The target is an ECF-subfamily RNA polymerase sigma-70 factor from Chitinophagaceae.

Target sequence: MSINQPYNEKELLLRIAEGDEQAFAMVFKQYFHHIYQLMLKYTNRHSDAEDIVQQAFVNVWEKRHLLVGIERLDKWLFTVAINEFRIRFRKSRVSDQYRQYLTEVFEEEYGSPEELLISKQQQAILKKALDGLSPKQQQAYLLSREEGLTYAEIAGKMGLEPTTVKEHMSRALKSIRTFILDHSQEFLLLMLLLRNLF

Starting minibinder: MTEKQLKIFLEELGELVYKYGDEESKKLYDEAMALLKAKDFDKMEKALKEFLKRRKEKKSEDEDDKIEQIIWFYLNALKMVKKVKKKQ

Here is the predicted structure of the unmutated complex.
Amino acid sequence: MSINQPYNEKELLLRIAEGDEQAFAMVFKQYFHHIYQLMLKYTNRHSDAEDIVQQAFVNVWEKRHLLVGIERLDKWLFTVAINEFRIRFRKSRVSDQYRQYLTEVFEEEYGSPEELLISKQQQAILKKALDGLSPKQQQAYLLSREEGLTYAEIAGKMGLEPTTVKEHMSRALKSIRTFILDHSQEFLLLMLLLRNLF
Amino acid sequence: MTEKQLKIFLEELGELVYKYGDEESKKLYDEAMALLKAKDFDKMEKALKEFLKRRKEKKSEDEDDKIEQIIWFYLNALKMVKKVKKKQ
């Protein structure tokens, strides 16, 4: 099924943010199974996957006021579930393996962080973070995210070594993460959109 | 998830159970509604779990059971309500 729905998802999000329990029930019914299947891939245990998704939806309801700025609810729900998974398994060696798998599944299922930005406010925050990068860091980041190029392809386009491109990307992602975290009054979603930094 | 949200889900379950369900499913629905009115969420959870266990024992491994999937969904909704109550 397409991640984007033909119904007015923005209206549902606004209703949920105002405390509309029926709207929340509709979202829960629509997305619970999908998010559960994703979490099952990482936990390999039905009960763990169930607990994570249950807690993720509890968190969504408790933080429902943040939904007014969300354009892609499915991606936001996935991000909340990943955060709950990381909290639950943070201290084990297994969490490093699952972190790697989460990155791969997130990219396959939802695409780049730019596709997940859903409000003018969130887009402005990311734009400010990108503006703080060096020209080389910004170019590498955009080629990777918007054109889907591998580091080797980016290196060819920029006249750099692939290891230098990897270094630019690492520094870019760290800088973006740091900027977003320093603006913690912004939405939780932005903290989790960046791969490999969480 | 609130008790009000759970009631909404159980009303939907009733419609599906009476349209597609057997007598066992209808009995479960009636029991679940009575337990919701009594606010006995522990007994509700037990009833839903026992129903799912019996359903799995009856079917072959590859059969698709729509009632089982629906009940499993509502068991998770109930567990979510209980998690919220524990936090408070």

Every structure and binding effect described here is computed, not measured.

The first trial modifies the binder through K83Q, and its predicted affinity falls. On binder helix 4, Lys83 rests against the target's Gln54, near the like-charged Arg88. Removing that repulsion might seem helpful, but the variant has no reliable pose, so contacts cannot explain the loss. The starting design remains the incumbent.

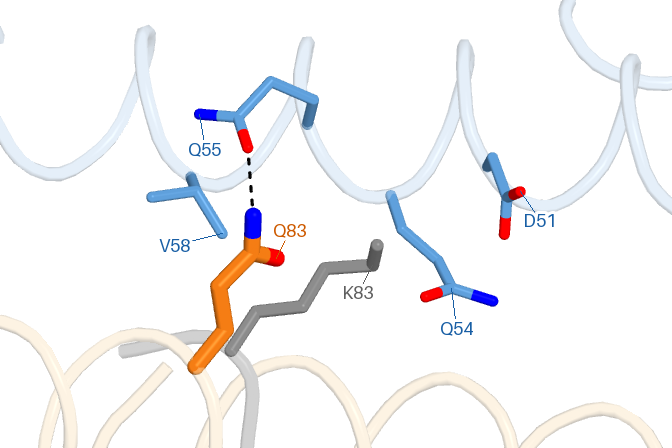
K83Q beside target Asp51, Gln54, Gln55 and Val58, with the old side chain gray, the new one orange and target residues blue. Throughout, dashed lines are the polar contacts of just the one model drawn; the description keeps to bonds found in a majority of the models.

Should the binder carry T2G/I8F, its affinity is predicted to rise sharply. In the binder's opening loop, Thr2 touches and hydrogen-bonds to target Glu21; Gly2 bonds to it through the backbone. On helix 1, Phe8 keeps Ile8's contact with target Gln22 and also reaches Ala25, while binder Met1 and Val84 gain target Trp61. A more flexible loop and a broader nonpolar side chain may both contribute. Both swaps enter the incumbent.

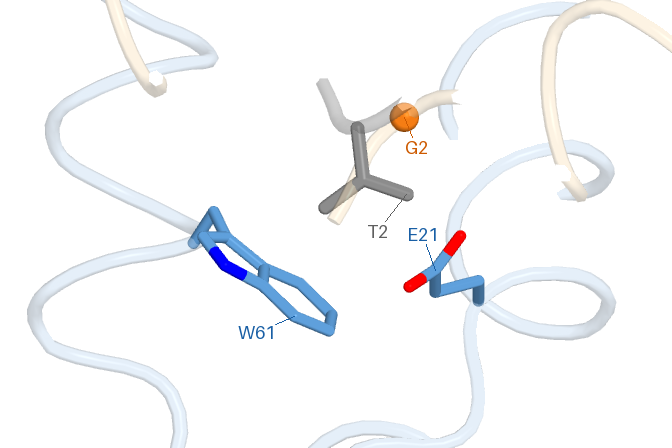
T2G with target Glu21 and Trp61.

Predicted affinity following W72F/K87R, both on helix 4, turns out lower. Phe72 still meets the target's Phe32, Tyr36 and Glu50, but lacks the ring NH through which Trp72 bonds to Glu50. Arg87 preserves the salt bridge to target Glu62 and adds a hydrogen bond to Gln55, and binder Asn76 picks up one to Glu50. Losing the indole may outweigh these gains, though neither swap is tested alone.

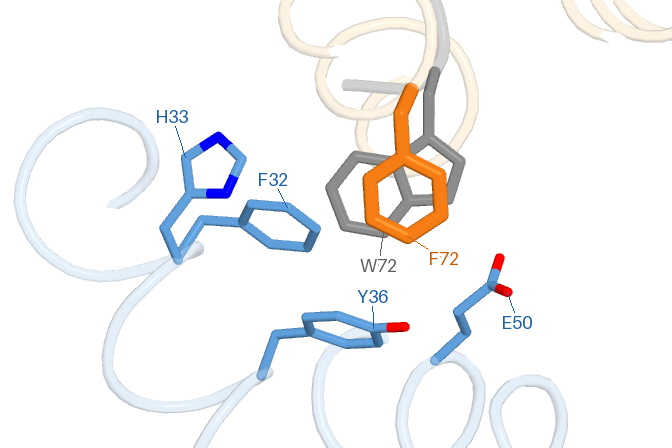
W72F among target Phe32, His33, Tyr36 and Glu50.

With E3Q/F9V/F73W, modelled affinity falls steeply, and the binder cannot be placed with confidence. In the incumbent, Glu3 only grazes target Glu21, whereas Phe9 and Phe73 converge from helices 1 and 4 on target Phe28. Shrinking one aromatic side chain while enlarging the other plausibly spoils that fit.

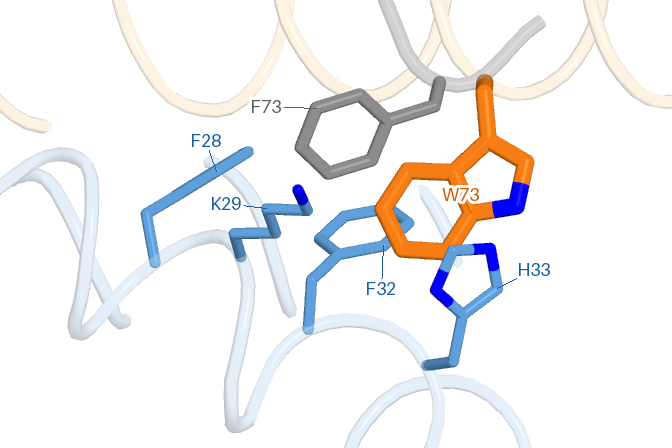
F73W laid onto the earlier design's pose, with target Phe28, Lys29, Phe32 and His33.

For the M1H/W72N/K83R variant, we'd expect binding to be far weaker than the incumbent's. Binder Met1 normally lies against target Glu21 and Trp61, Trp72 against Phe32, Tyr36 and Glu50, and Lys83 against Gln54 and Val58. No dependable pose emerges. Asparagine is probably too small and polar to cover the aromatic patch, but the other swaps may share the blame.

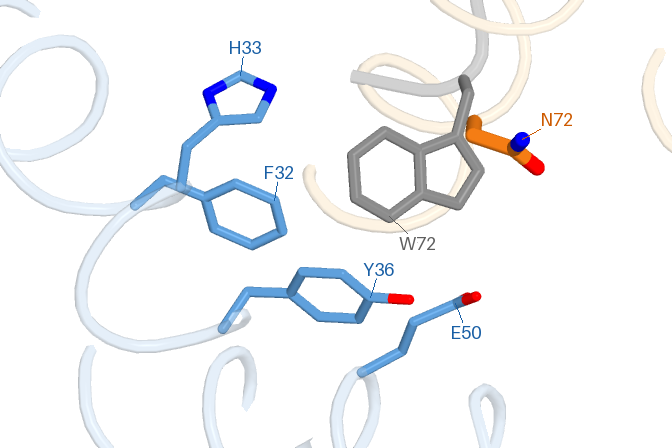
W72N laid onto the earlier design's pose, with target Phe32, His33, Tyr36 and Glu50.

The thing to know about F8L/N76R/M80R is that it greatly weakens the predicted interaction. Along helix 4, the incumbent's Asn76 hydrogen-bonds to target Gln54, and Met80 sits among target Phe24, Phe28, Gln54 and Val58. Long, charged arginines probably suit this largely nonpolar surface poorly. Leu8 also gives up a ring, and the variant yields no trustworthy pose to inspect.

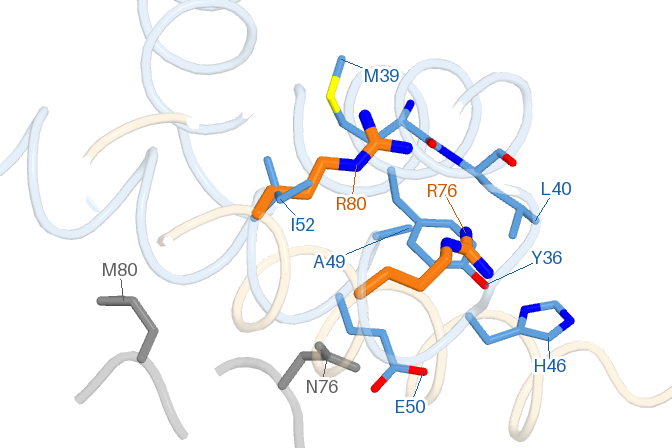
M80R and N76R laid onto the earlier design's pose, with target Tyr36, Met39, Leu40, His46, Ala49, Glu50 and Ile52.

The binder is next modified through Q5I, and its computed affinity rises. On helix 1, Gln5 lies against the target's Phe24 and Ala25; Ile5 keeps both and adds Glu21. A hydrocarbon side chain likely suits those nonpolar neighbors better than an amide does. The swap is carried forward.

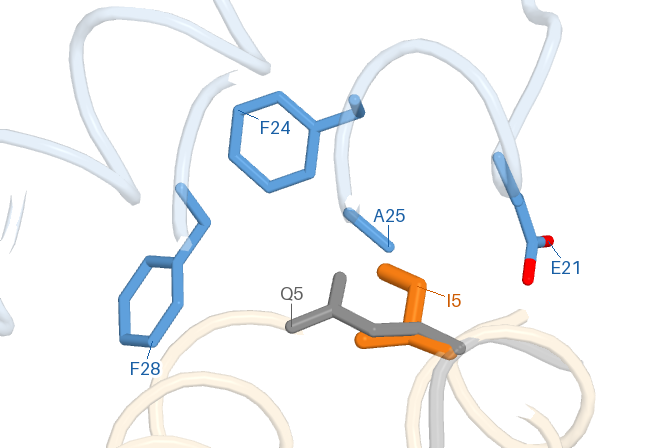
Q5I with target Glu21, Phe24, Ala25 and Phe28.

Should the binder carry F73Y/N76H, its affinity is expected to fall. His76 reproduces Asn76's contacts, including the bond to target Gln54. Tyr73, however, keeps target Lys29 while trading Phe28 and Phe32 for His33, and neighboring binder Trp72 loses its hold on target Glu50. Small gains at binder Ile5 and Met80 apparently do not repay the disturbance of this aromatic cluster.

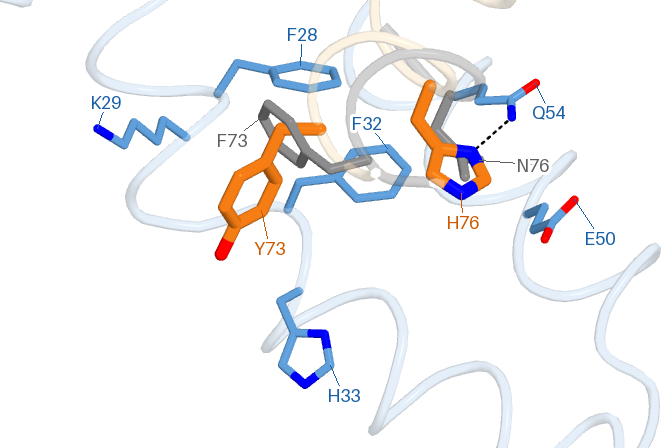
N76H and F73Y with target Phe28, Lys29, Phe32, His33, Glu50 and Gln54.

Computed affinity following F8L/E15D/K83S turns out about the same, so the incumbent stays. Leu8 retains target Gln22 but loses Ala25, and neither acid at binder position 15 makes steady contact. Ser83 merely brushes target Val58, where Lys83 lies against both it and Gln54. These contacts look dispensable, and the tolerance of Leu8 points toward the arginines as the trouble in F8L/N76R/M80R.

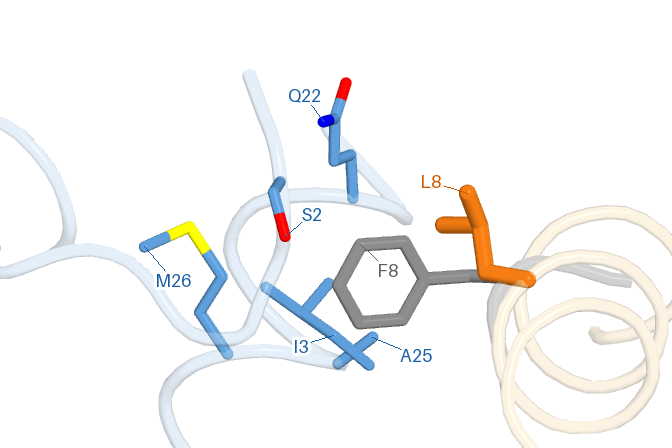
F8L with target Ser2, Ile3, Gln22, Ala25 and Met26.

With M1E/K79A/M80I, predicted affinity drops sharply. Glu1 gives up Met1's packing against target Glu21 and Trp61 and puts a negative charge near Glu21, a likely repulsion. On helix 4, Ala79 still touches target Gln54, while the branched Ile80 exchanges target Phe24 for Phe57. Losing either methionine could be costly.

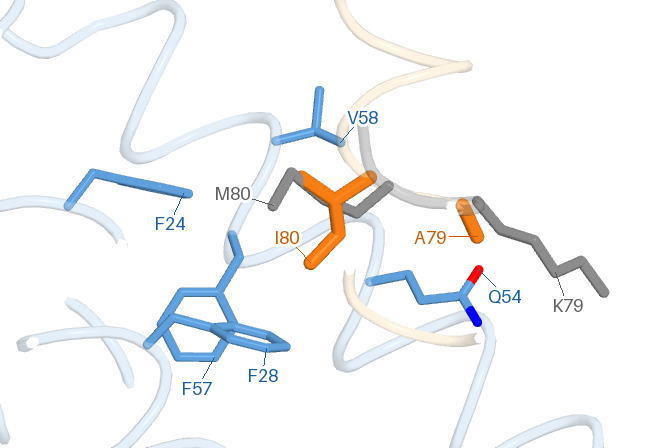
M80I and K79A, the old binder laid onto the new pose, with target Phe24, Phe28, Gln54, Phe57 and Val58.

For the I5M/V17A/Y74F variant, we'd expect stronger binding than the incumbent's. The longer Met5 keeps target Phe24 and Ala25, reaches Phe28, and bonds through its backbone to Glu21. Other contacts shift: binder Trp72 and Phe73 gain target His33, while Phe73 leaves Phe28. Binder positions 17 and 74 make no steady target contact before or after, so Met5 is the most direct explanation, although indirect effects remain possible. All three swaps join the incumbent.

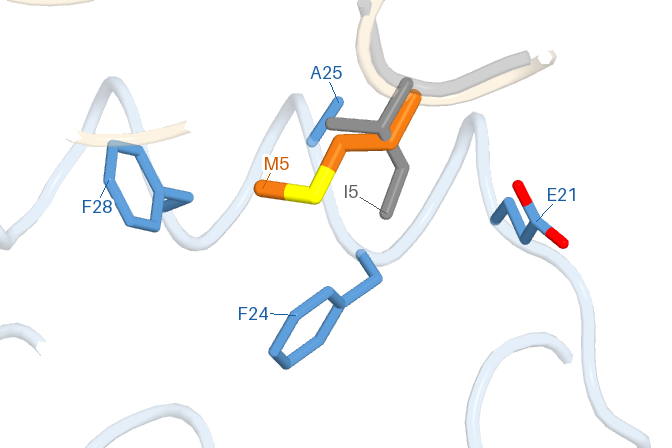
I5M with target Glu21, Phe24, Ala25 and Phe28.

The thing to know about M5L/F9Y is that it leaves the predicted interaction about as strong. Leu5 falls short of target Phe28, but binder Phe73 regains it. Tyr9 keeps Phe9's contacts with target Ala25, Phe28 and Lys29 and adds a hydrogen bond to Ala25's backbone. Gains and losses seem to balance, and neither swap is kept.

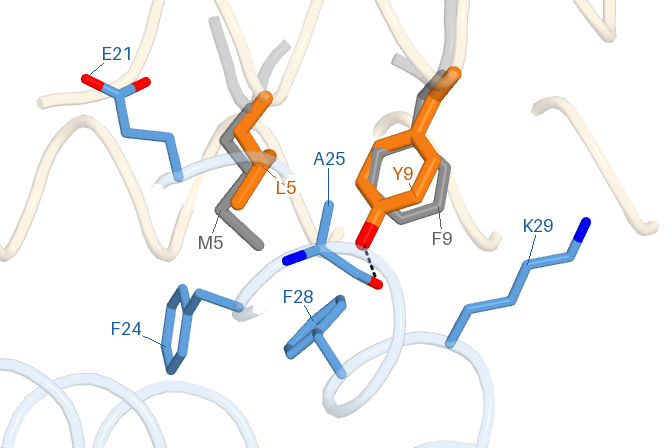
M5L and F9Y with target Glu21, Phe24, Ala25, Phe28 and Lys29.

When the binder is modified through F8Y, its modelled affinity holds steady. Tyr8 covers target Ala25 and Met26, as Phe8 does, and also touches Gln22. The added hydroxyl appears tolerated but brings no clear benefit, so Phe8 stays.

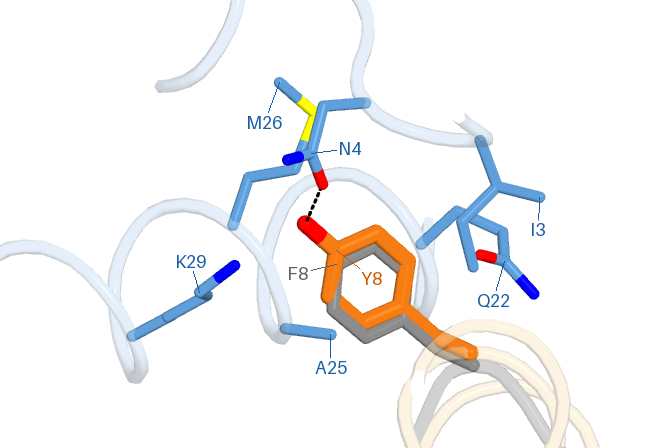
F8Y with target Ile3, Asn4, Gln22, Ala25, Met26 and Lys29.

Should the binder carry M1K/G2K, its affinity is predicted to fall a long way. Lysines might seem a match for target Glu21, yet neither forms a salt bridge. Lys1 scarcely reaches Glu21 and loses Met1's contact with target Trp61; Lys2 leans on Trp61 but forfeits Gly2's backbone bond to Glu21. This loop seems to depend more on fit than on opposite charge.

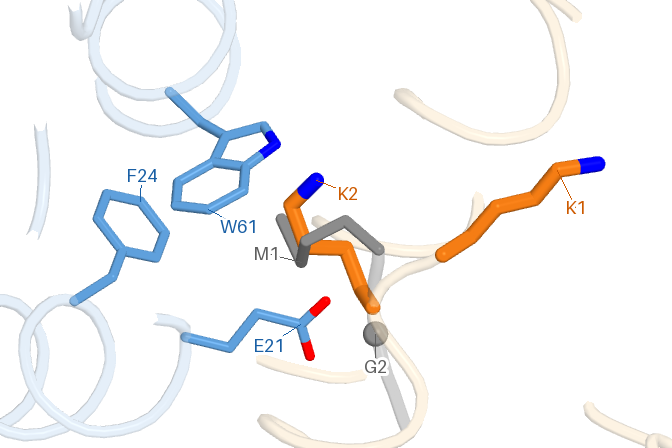
M1K and G2K with target Glu21, Phe24 and Trp61.

Predicted affinity following W72K/N76V turns out much lower. Trp72 covers target Phe32, His33 and Tyr36 and bonds to Glu50, whereas Lys72 finds no lasting partner. Val76 stays against target Phe32 and Glu50, but its side chain cannot make Asn76's hydrogen bond to Gln54. A new salt bridge from binder Lys79 to Glu50 evidently does not compensate.

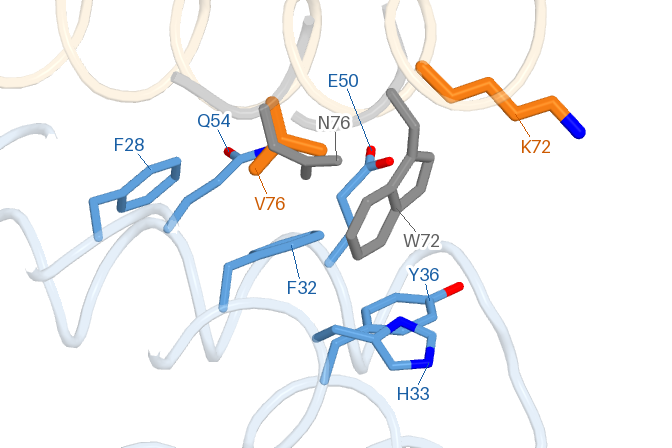
N76V and W72K with target Phe28, Phe32, His33, Tyr36, Glu50 and Gln54.

The best design carries T2G/Q5M/I8F/V17A/Y74F relative to the start, and is predicted to bind far more strongly, through a confidently modelled interface.

Final sequence: MGEKMLKFFLEELGELAYKYGDEESKKLYDEAMALLKAKDFDKMEKALKEFLKRRKEKKSEDEDDKIEQIIWFFLNALKMVKKVKKKQ

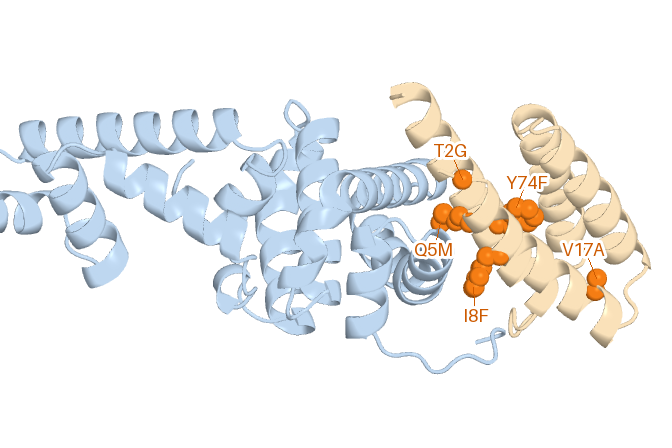
The final complex, with the target pale blue, the binder pale orange and side chains that differ from the start as orange spheres.

The predictions favor a binder whose helices 1 and 4 cover the target's helical face around Phe24, Phe28 and Phe32 with nonpolar side chains. On helix 1, they favor a hydrophobic residue at position 5, the only site where a lone swap improves the design, and phenylalanine or tyrosine at 9. Position 8 accepts either ring or leucine. In the loop, they favor Met1 against target Trp61 and Gly2 bonding to target Glu21.

On helix 4, the favored set is Trp72, pairing aromatic bulk with a hydrogen bond to target Glu50; Phe73 against target Phe32; the compact, polar Asn76 bonding to target Gln54; and the flexible Met80 reaching target Phe24 and Val58. Binder Glu12 and Lys87 add salt bridges to target Lys29 and Glu62, though their worth is not isolated. The predictions disfavor glutamine at 83 and, on the evidence of combined swaps only, charge at binder positions 1, 2, 72, 76 and 80, smaller side chains at 9 and 72, and larger rings at 73.